The target is a DUF1145 domain-containing protein from a Myxococcales bacterium, possibly just one domain of it. Its binding site is mostly helical and hydrophobic, with scattered polar side chains and a few loop residues.

Target sequence: MFILKGAPLQAARAAVLAGWGVGVAAWFVPGLASQRWIVPTLVGIHAIECFAFLPLLRKTGRDGNADLPMLLIFGAVHYLSLDRTPANSDAAEPS

Starting binder sequence: DELAKKVQEKPGKKAIALLIEYSIEIIELIIEIDDDDDNEEEEEEKEEKLVEKVVELEIKFFENIVESITIQFKLKALEKKKKKKKQ

Computed backbone of the complex, before any changes:
């Protein structure tokens, strides 16, 4: 199972946030008006990713509703950052 | 100028096309996973394909953002050079 961790995870999160930042700025900065396509398409992509990933995360014993905000913002980056082991095989600490 | 506008619009049009194309494939996979739950091995393979398609879409979308910004900076640099020439 691939789990996105550490510096690669932080880089991916930063890249997604930069995309949101540029996309939002395109609606307020006249010089960026040609970038206004970013937010509508980013919303669409992450909405599809929510629809795809929430059922899969429920198999891991997670409350899918707790993951919804993170999936809307980060999409696949959030999904890949999670331990996606099925709940009955999840190795919890002894504590 | 018409060419510059065409080049600037290309990444956004490509992103919309990617969204439509991948949305269809992703939704079909989701439906297949929901319908085929009595075959664990086949379902797991479809889930892996679903994850692969979603990750591919995200990567390609990010590449389009970078391309769009790069194009805008290149066009802005050319415009500045043209203004210098007219002085």
């Amino acid at each position: 199972m691939f789990i996105l961790k550490g510096a690669p995870l932080q880089a991916a999160r930063a890249a997604v946030l930069a995309g949101w930042g540029v996309g939002v700025a395109a609606w307020f900065v006249p010089g960026l008006a040609s970038q206004r396509w970013i937010v509508p398409t980013l919303v669409g992509i992450h909405a599809i990713e929510c629809f795809a990933f929430l059922p899969l995360l429920r198999k891991t014993g997670r409350d899918g509703n707790a993951d919804l905000p993170m999936l809307l913002i980060f999409g696949a980056v959030h999904y890949l950052s999670l331990d996606r082991t099925p709940a009955n095989s999840d190795a919890a600490e002894p504590s | 100028d018409e060419l510059a506008k065409k080049v600037q619009e290309k990444p956004g049009k490509k992103a919309i096309a990617l969204l439509i194309e991948y949305s269809i494939e992703i939704i079909e996979l989701i439906i297949e996973i929901d319908d085929d739950d009595d075959n664990e091995e086949e379902e797991e393979e479809k889930e892996e394909k679903l994850v692969e398609k979603v990750v591919e879409l995200e990567i390609k979308f990010f590449e389009n953002i970078v391309e769009s910004i790069t194009i805008q900076f290149k066009l802005k640099a050319l415009e500045k050079k043209k203004k210098k020439k007219k002085q």

The binder is an 87-residue minibinder that meets the site with two helices. Every structure and effect on binding here comes from computation, not experiment. Each trial mutates the reference, the best binder so far, and its mutations carry forward only if it becomes the new reference.

Trial 1 changes serine 23 to aspartate and glutamate 58 to proline, and is predicted to destabilize the complex. Asp23 brings a like charge near target Glu49, while Pro58 loses the hydrogen bond to target His46 and may distort the second helix. The binder shifts, placing Pro58 against target Ala12, Ala15 and Val16.

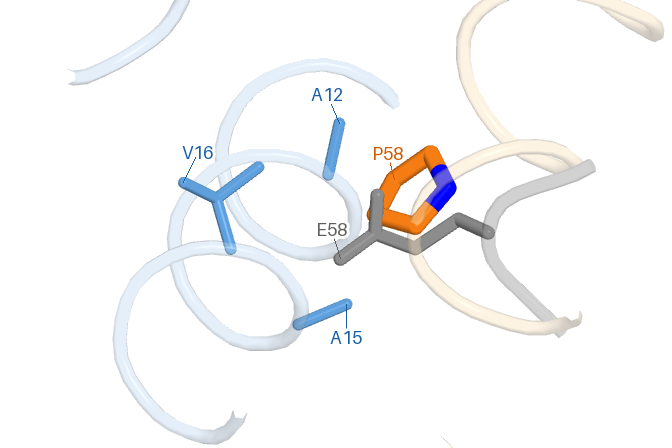
Glutamate 58 to proline near target Ala12, Ala15 and Val16, with the old binder overlaid on the new pose (old side chain gray, new orange, target blue). These views use one predicted model apiece and draw its polar contacts as dashes; the text follows the consensus of the predictions, so the two can differ.

In trial 2, serine 23 to leucine and valine 54 to phenylalanine are predicted to destabilize the complex. Both larger side chains rest on target Ile48, and Phe54 also reaches target Ala52. Binder Ile26 and Leu50 lose those respective contacts, suggesting that the bulk displaces existing packing.

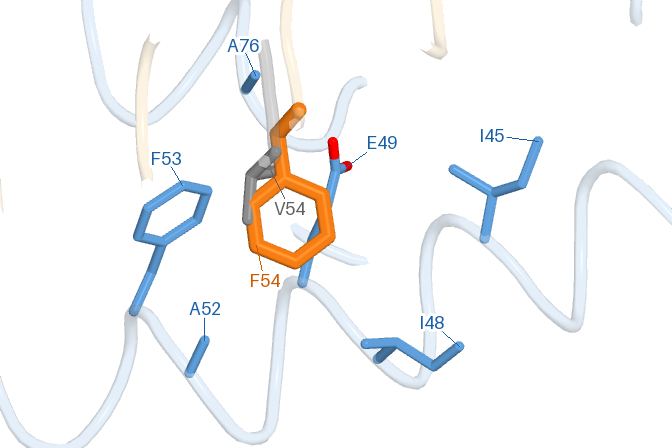
Valine 54 to phenylalanine, with target Ile48, Glu49, Ala52 and Phe53.

Trial 3, leucine 19 to threonine with serine 68 to histidine, is predicted to destabilize the complex. His68 keeps a hydrogen bond to target Gln35, but the smaller, polar Thr19 gives up packing on target Gly44 and Ile45, a plausible cost.

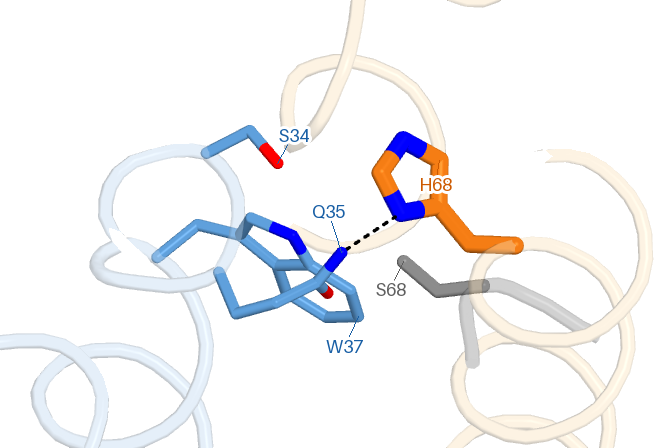
Serine 68 to histidine beside target Ser34, Gln35 and Trp37.

Trial 4 pairs isoleucine 30 to tyrosine with glutamine 72 to serine, and destabilization is predicted. Tyr30 trades target Ala52 for Pro55. Ser72 hydrogen-bonds to target Ser34 and Gln35 but seems too short to reach the Gly31 backbone as glutamine does.

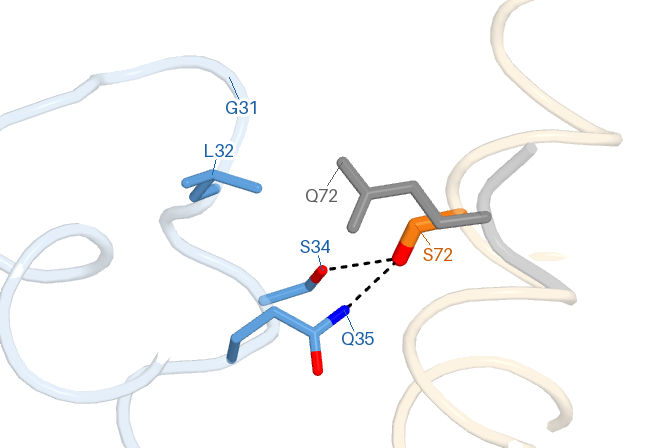
Glutamine 72 to serine near target Gly31, Ser34 and Gln35.

In trial 5, valine 54 to alanine and phenylalanine 61 to tryptophan are predicted to stabilize the complex, giving a new reference. Ala54 still touches target Glu49 and Phe53, and binder Leu50 and Val51 now reach Phe53 too, perhaps because alanine leaves room. Trp61 adds a hydrogen bond to target Thr41. Either mutation could be responsible.

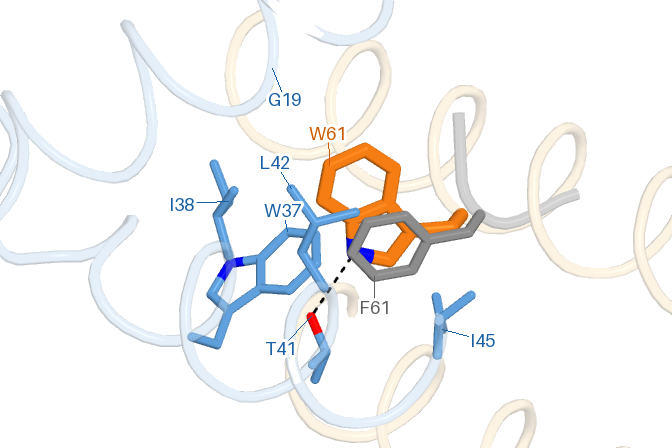
Phenylalanine 61 to tryptophan among target Ile38, Thr41, Leu42 and Ile45.

Trial 6 changes isoleucine 33 to valine and valine 51 to alanine, which is predicted to destabilize the complex. Position 33 only grazes the target either way. Ala51 keeps target Tyr79 but loses Phe53 and Leu80, probably leaving that hydrophobic patch less covered.

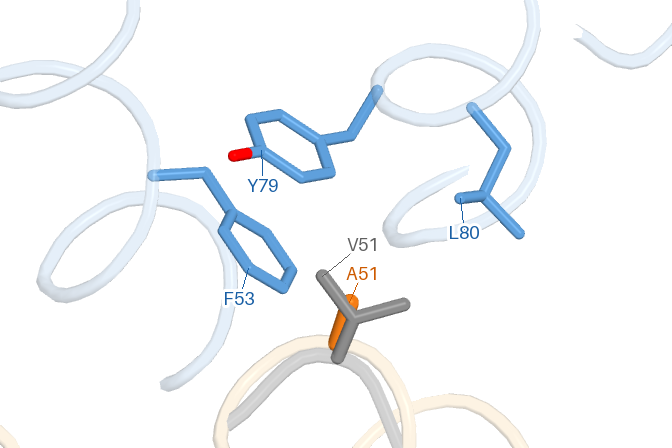
Valine 51 to alanine, with target Phe53, Tyr79 and Leu80.

Alanine 15 to isoleucine and leucine 50 to alanine, in trial 7, are predicted to destabilize the complex. Ile15 contacts target Thr41 instead of Trp37, and Ala50 no longer reaches target Ala52. Both changes may disturb the packing.

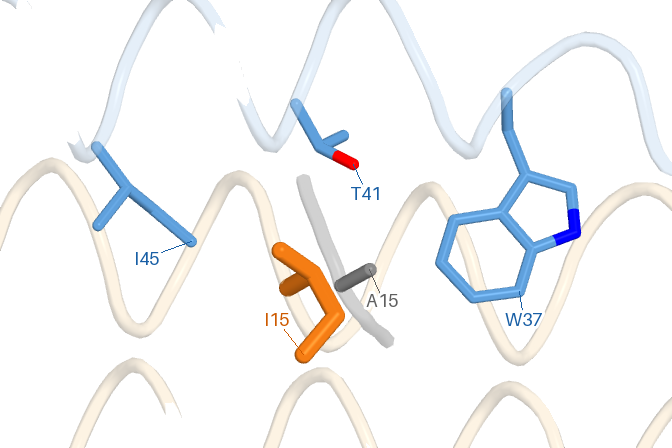
Alanine 15 to isoleucine near target Trp37, Thr41 and Ile45.

Trial 8 combines leucine 19 to phenylalanine with glutamate 58 to alanine and is predicted to destabilize the complex greatly. Phe19 retains leucine's partners, target Gly44 and Ile45. Ala58 cannot hydrogen-bond to target His46 and makes no lasting contact, so it is the likelier cause.

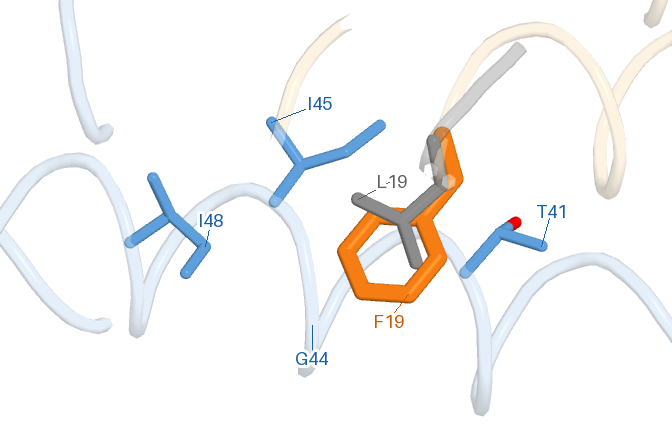
Leucine 19 to phenylalanine beside target Gly44 and Ile45.

Trial 9, glutamate 43 to valine with tryptophan 61 to phenylalanine, is predicted to stabilize the complex and becomes the reference. The restored Phe61 gives up the hydrogen bond to target Thr41 but packs against it and regains target Trp37. Val43 loses the salt bridge to target Lys59. Neither polar link seems essential, though the contacts do not clearly explain the gain.

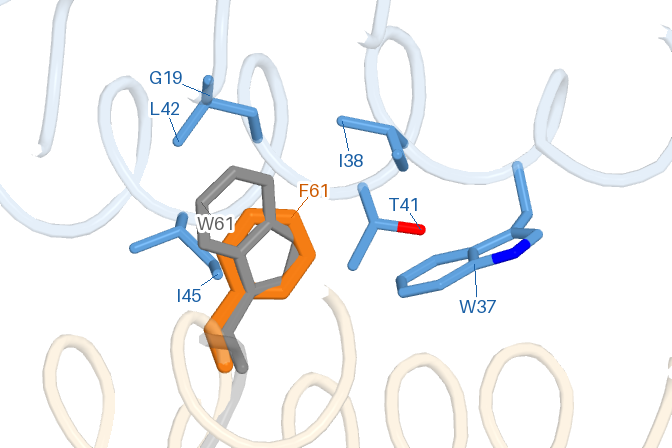
Tryptophan 61 to phenylalanine among target Trp37, Ile38, Thr41 and Ile45.

For trial 10, alanine 15 to lysine and glutamate 58 to glycine, a large destabilization is predicted. Lys15 loses target Trp37, Gly58 loses the bond to target His46, and binder Leu19 comes away from target Gly44 and Ile45. Glycine may also loosen the helix.

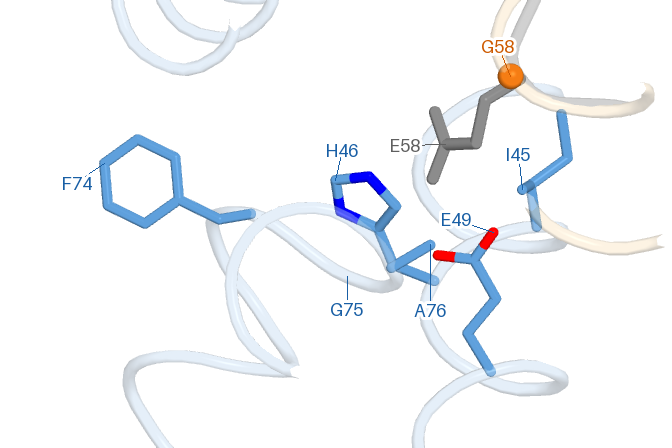
Glutamate 58 to glycine near target His46 and Glu49.

Trial 11 changes serine 23 to tryptophan and alanine 54 to tyrosine, and is predicted to destabilize the complex severely. Trp23 stays on target Ile48, while Tyr54 adds hydrogen bonds to target Glu49 and the backbone of Ile45 and His46. These gains do not explain the result; two large rings may crowd the interface.

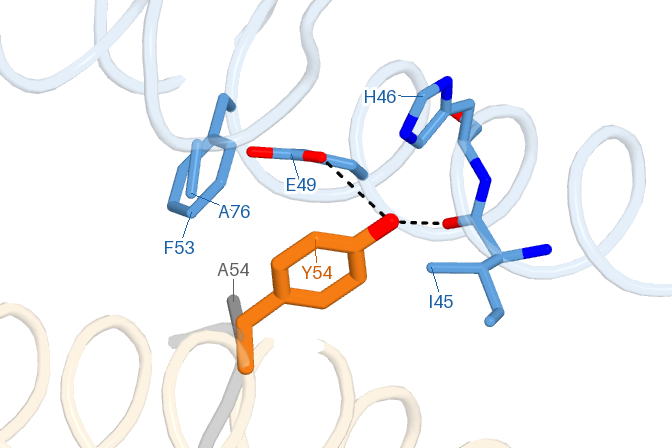
Alanine 54 to tyrosine, with target Ile45, His46, Glu49 and Phe53.

In trial 12, alanine 54 to leucine and isoleucine 69 to glutamate are predicted to destabilize the complex. Leu54 adds target Ala52, and Glu69 replaces packing on target Gln35 with a hydrogen bond. Binder Phe61 loses target Ile38, however, so bulk at 54 may again upset the fit elsewhere.

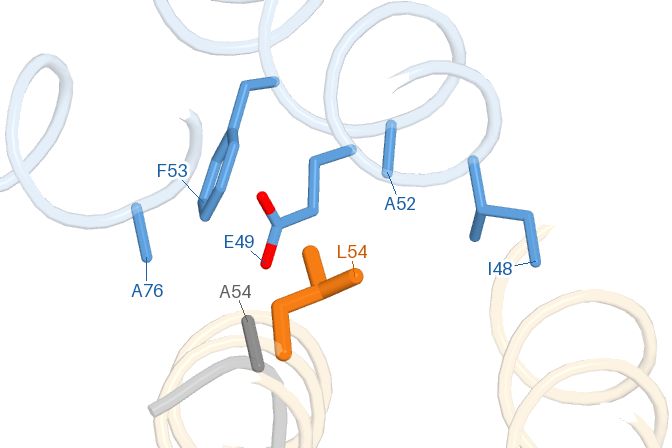
Alanine 54 to leucine beside target Glu49, Ala52 and Phe53.

Isoleucine 16 to threonine and valine 51 to alanine make up trial 13, which is predicted to destabilize the complex. Position 16 remains marginal, and Ala51 again loses target Phe53 and Leu80. The repeat with a different companion mutation suggests that Val51 matters.

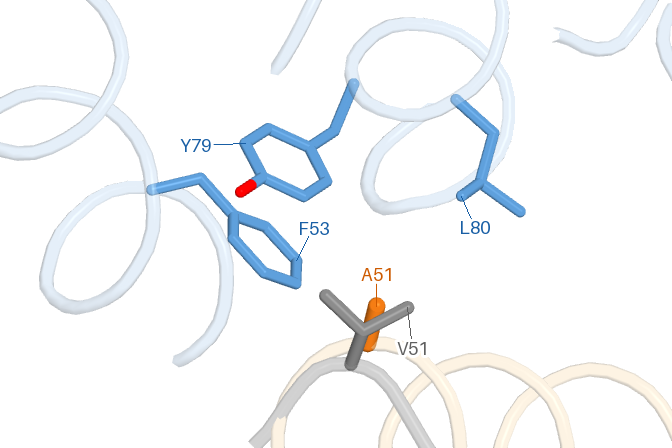
Valine 51 to alanine facing target Phe53, Tyr79 and Leu80.

Trial 14, isoleucine 27 to alanine with leucine 57 to lysine, is predicted to destabilize the complex. The old side chains cover target Ile48 and Ile45, respectively, whereas neither replacement holds a contact. Alanine is probably too short, and lysine too polar, for this surface.

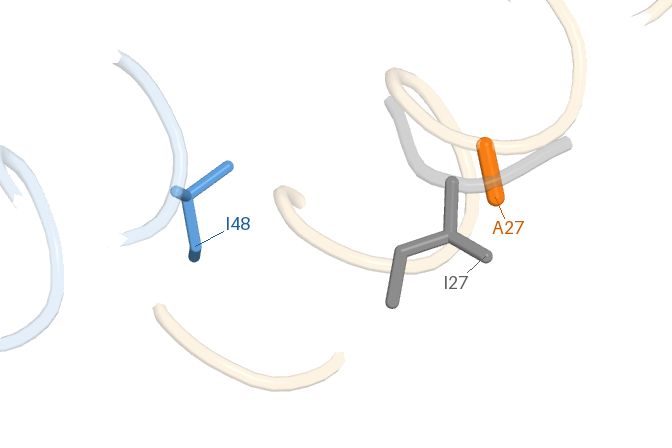
Isoleucine 27 to alanine near target Ile48.

In trial 15, isoleucine 30 to threonine and isoleucine 65 to valine are predicted to stabilize the complex, and both enter the reference. Thr30 keeps target Phe51 but loses Ala52, while Val65 touches target Trp37 as well as Ile38. Binder Ser68 gains a backbone hydrogen bond with target Gln35, and binder Phe62 meets target Val16. The smaller side chains may let the helices settle closer.

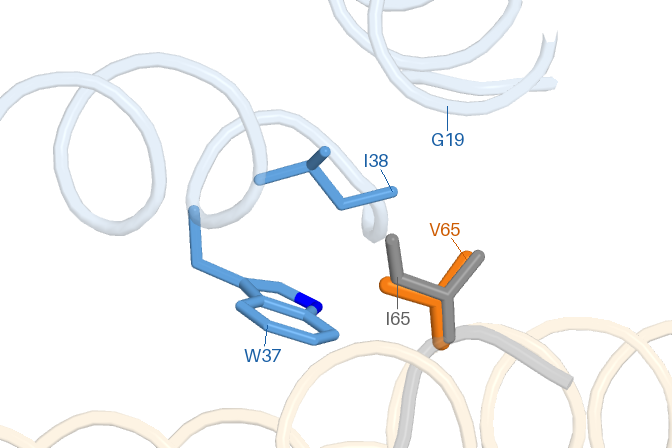
Isoleucine 65 to valine, with target Gly19, Trp37 and Ile38.

Trial 16 changes glutamate 47 to phenylalanine and asparagine 64 to tyrosine, with destabilization predicted. Phe47 keeps target Leu56 and adds Tyr79, while position 64 still only brushes target Trp37. The contacts offer no clear explanation.

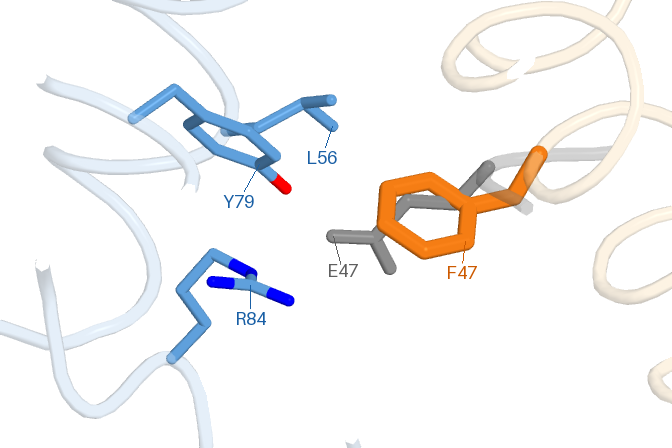
Glutamate 47 to phenylalanine near target Leu56, Tyr79 and Arg84.

Glutamine 8 to asparagine and glutamate 58 to aspartate, in trial 17, are predicted to destabilize the complex. Asn8 exchanges packing on target Ser34 for a hydrogen bond. Asp58 stays near the like charge of target Glu49 but loses the bond to His46, apparently lacking the reach.

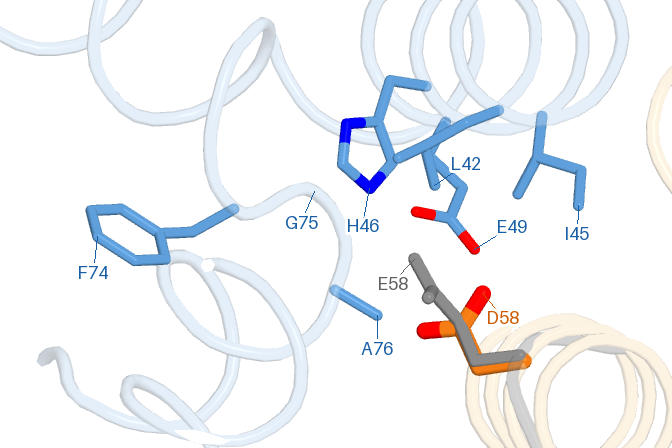
Glutamate 58 to aspartate beside target His46 and Glu49.

Trial 18, aspartate 34 to glutamate with lysine 49 to glutamate, is predicted to leave stability about unchanged, so the reference stands. Glu34 gains only a glancing contact with target Pro55, and binder position 49 has no steady partner before or after.

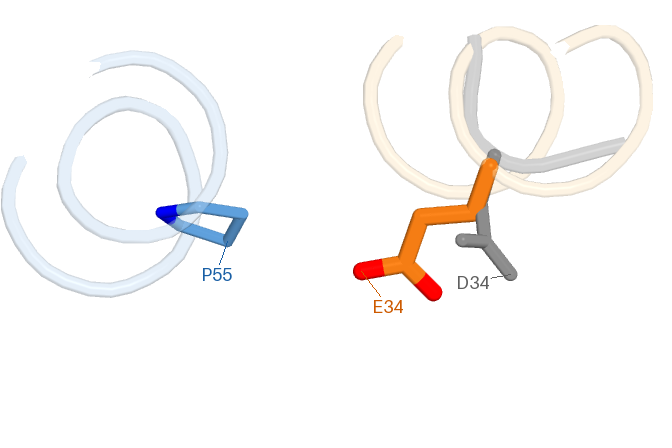
Aspartate 34 to glutamate near target Pro55.

The best design comes from trial 15 and is predicted to form a far more stable complex than the starting binder. It carries isoleucine 30 to threonine, glutamate 43 to valine, valine 54 to alanine and isoleucine 65 to valine.

Final binder sequence: DELAKKVQEKPGKKAIALLIEYSIEIIELTIEIDDDDDNEEEVEEKEEKLVEKAVELEIKFFENVVESITIQFKLKALEKKKKKKKQ

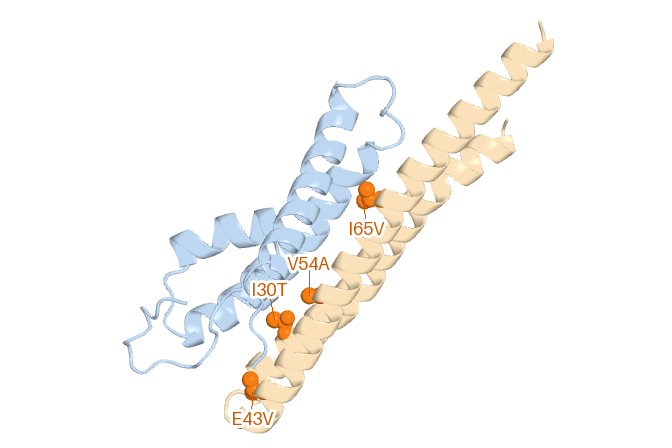
The whole final complex, with the target pale blue, the binder pale orange and side chains that differ from the start as orange spheres.

Because mutations come in pairs, preferences at single positions are inferences. The predictions favor a hydrophobic binder face: Leu19 and Leu57 on target Ile45, Ile26 and Ile27 on target Ile48 and Phe51, Leu50 and Val51 around target Phe53, and Phe61 amid target Trp37, Ile38 and Leu42. Compact side chains suit the binder positions between these, namely Ala15, Ser23, Thr30, Ala54 and Val65.

Among polar contacts, the predictions favor binder Glu58 reaching target His46, since every design that replaces it fares worse, along with binder Ser68 and Gln72 bonding to the target loop around Gln35. They disfavor bulk at binder positions 23 and 54, charge at 15, 23 and 57, and shortening Val51 or Glu58.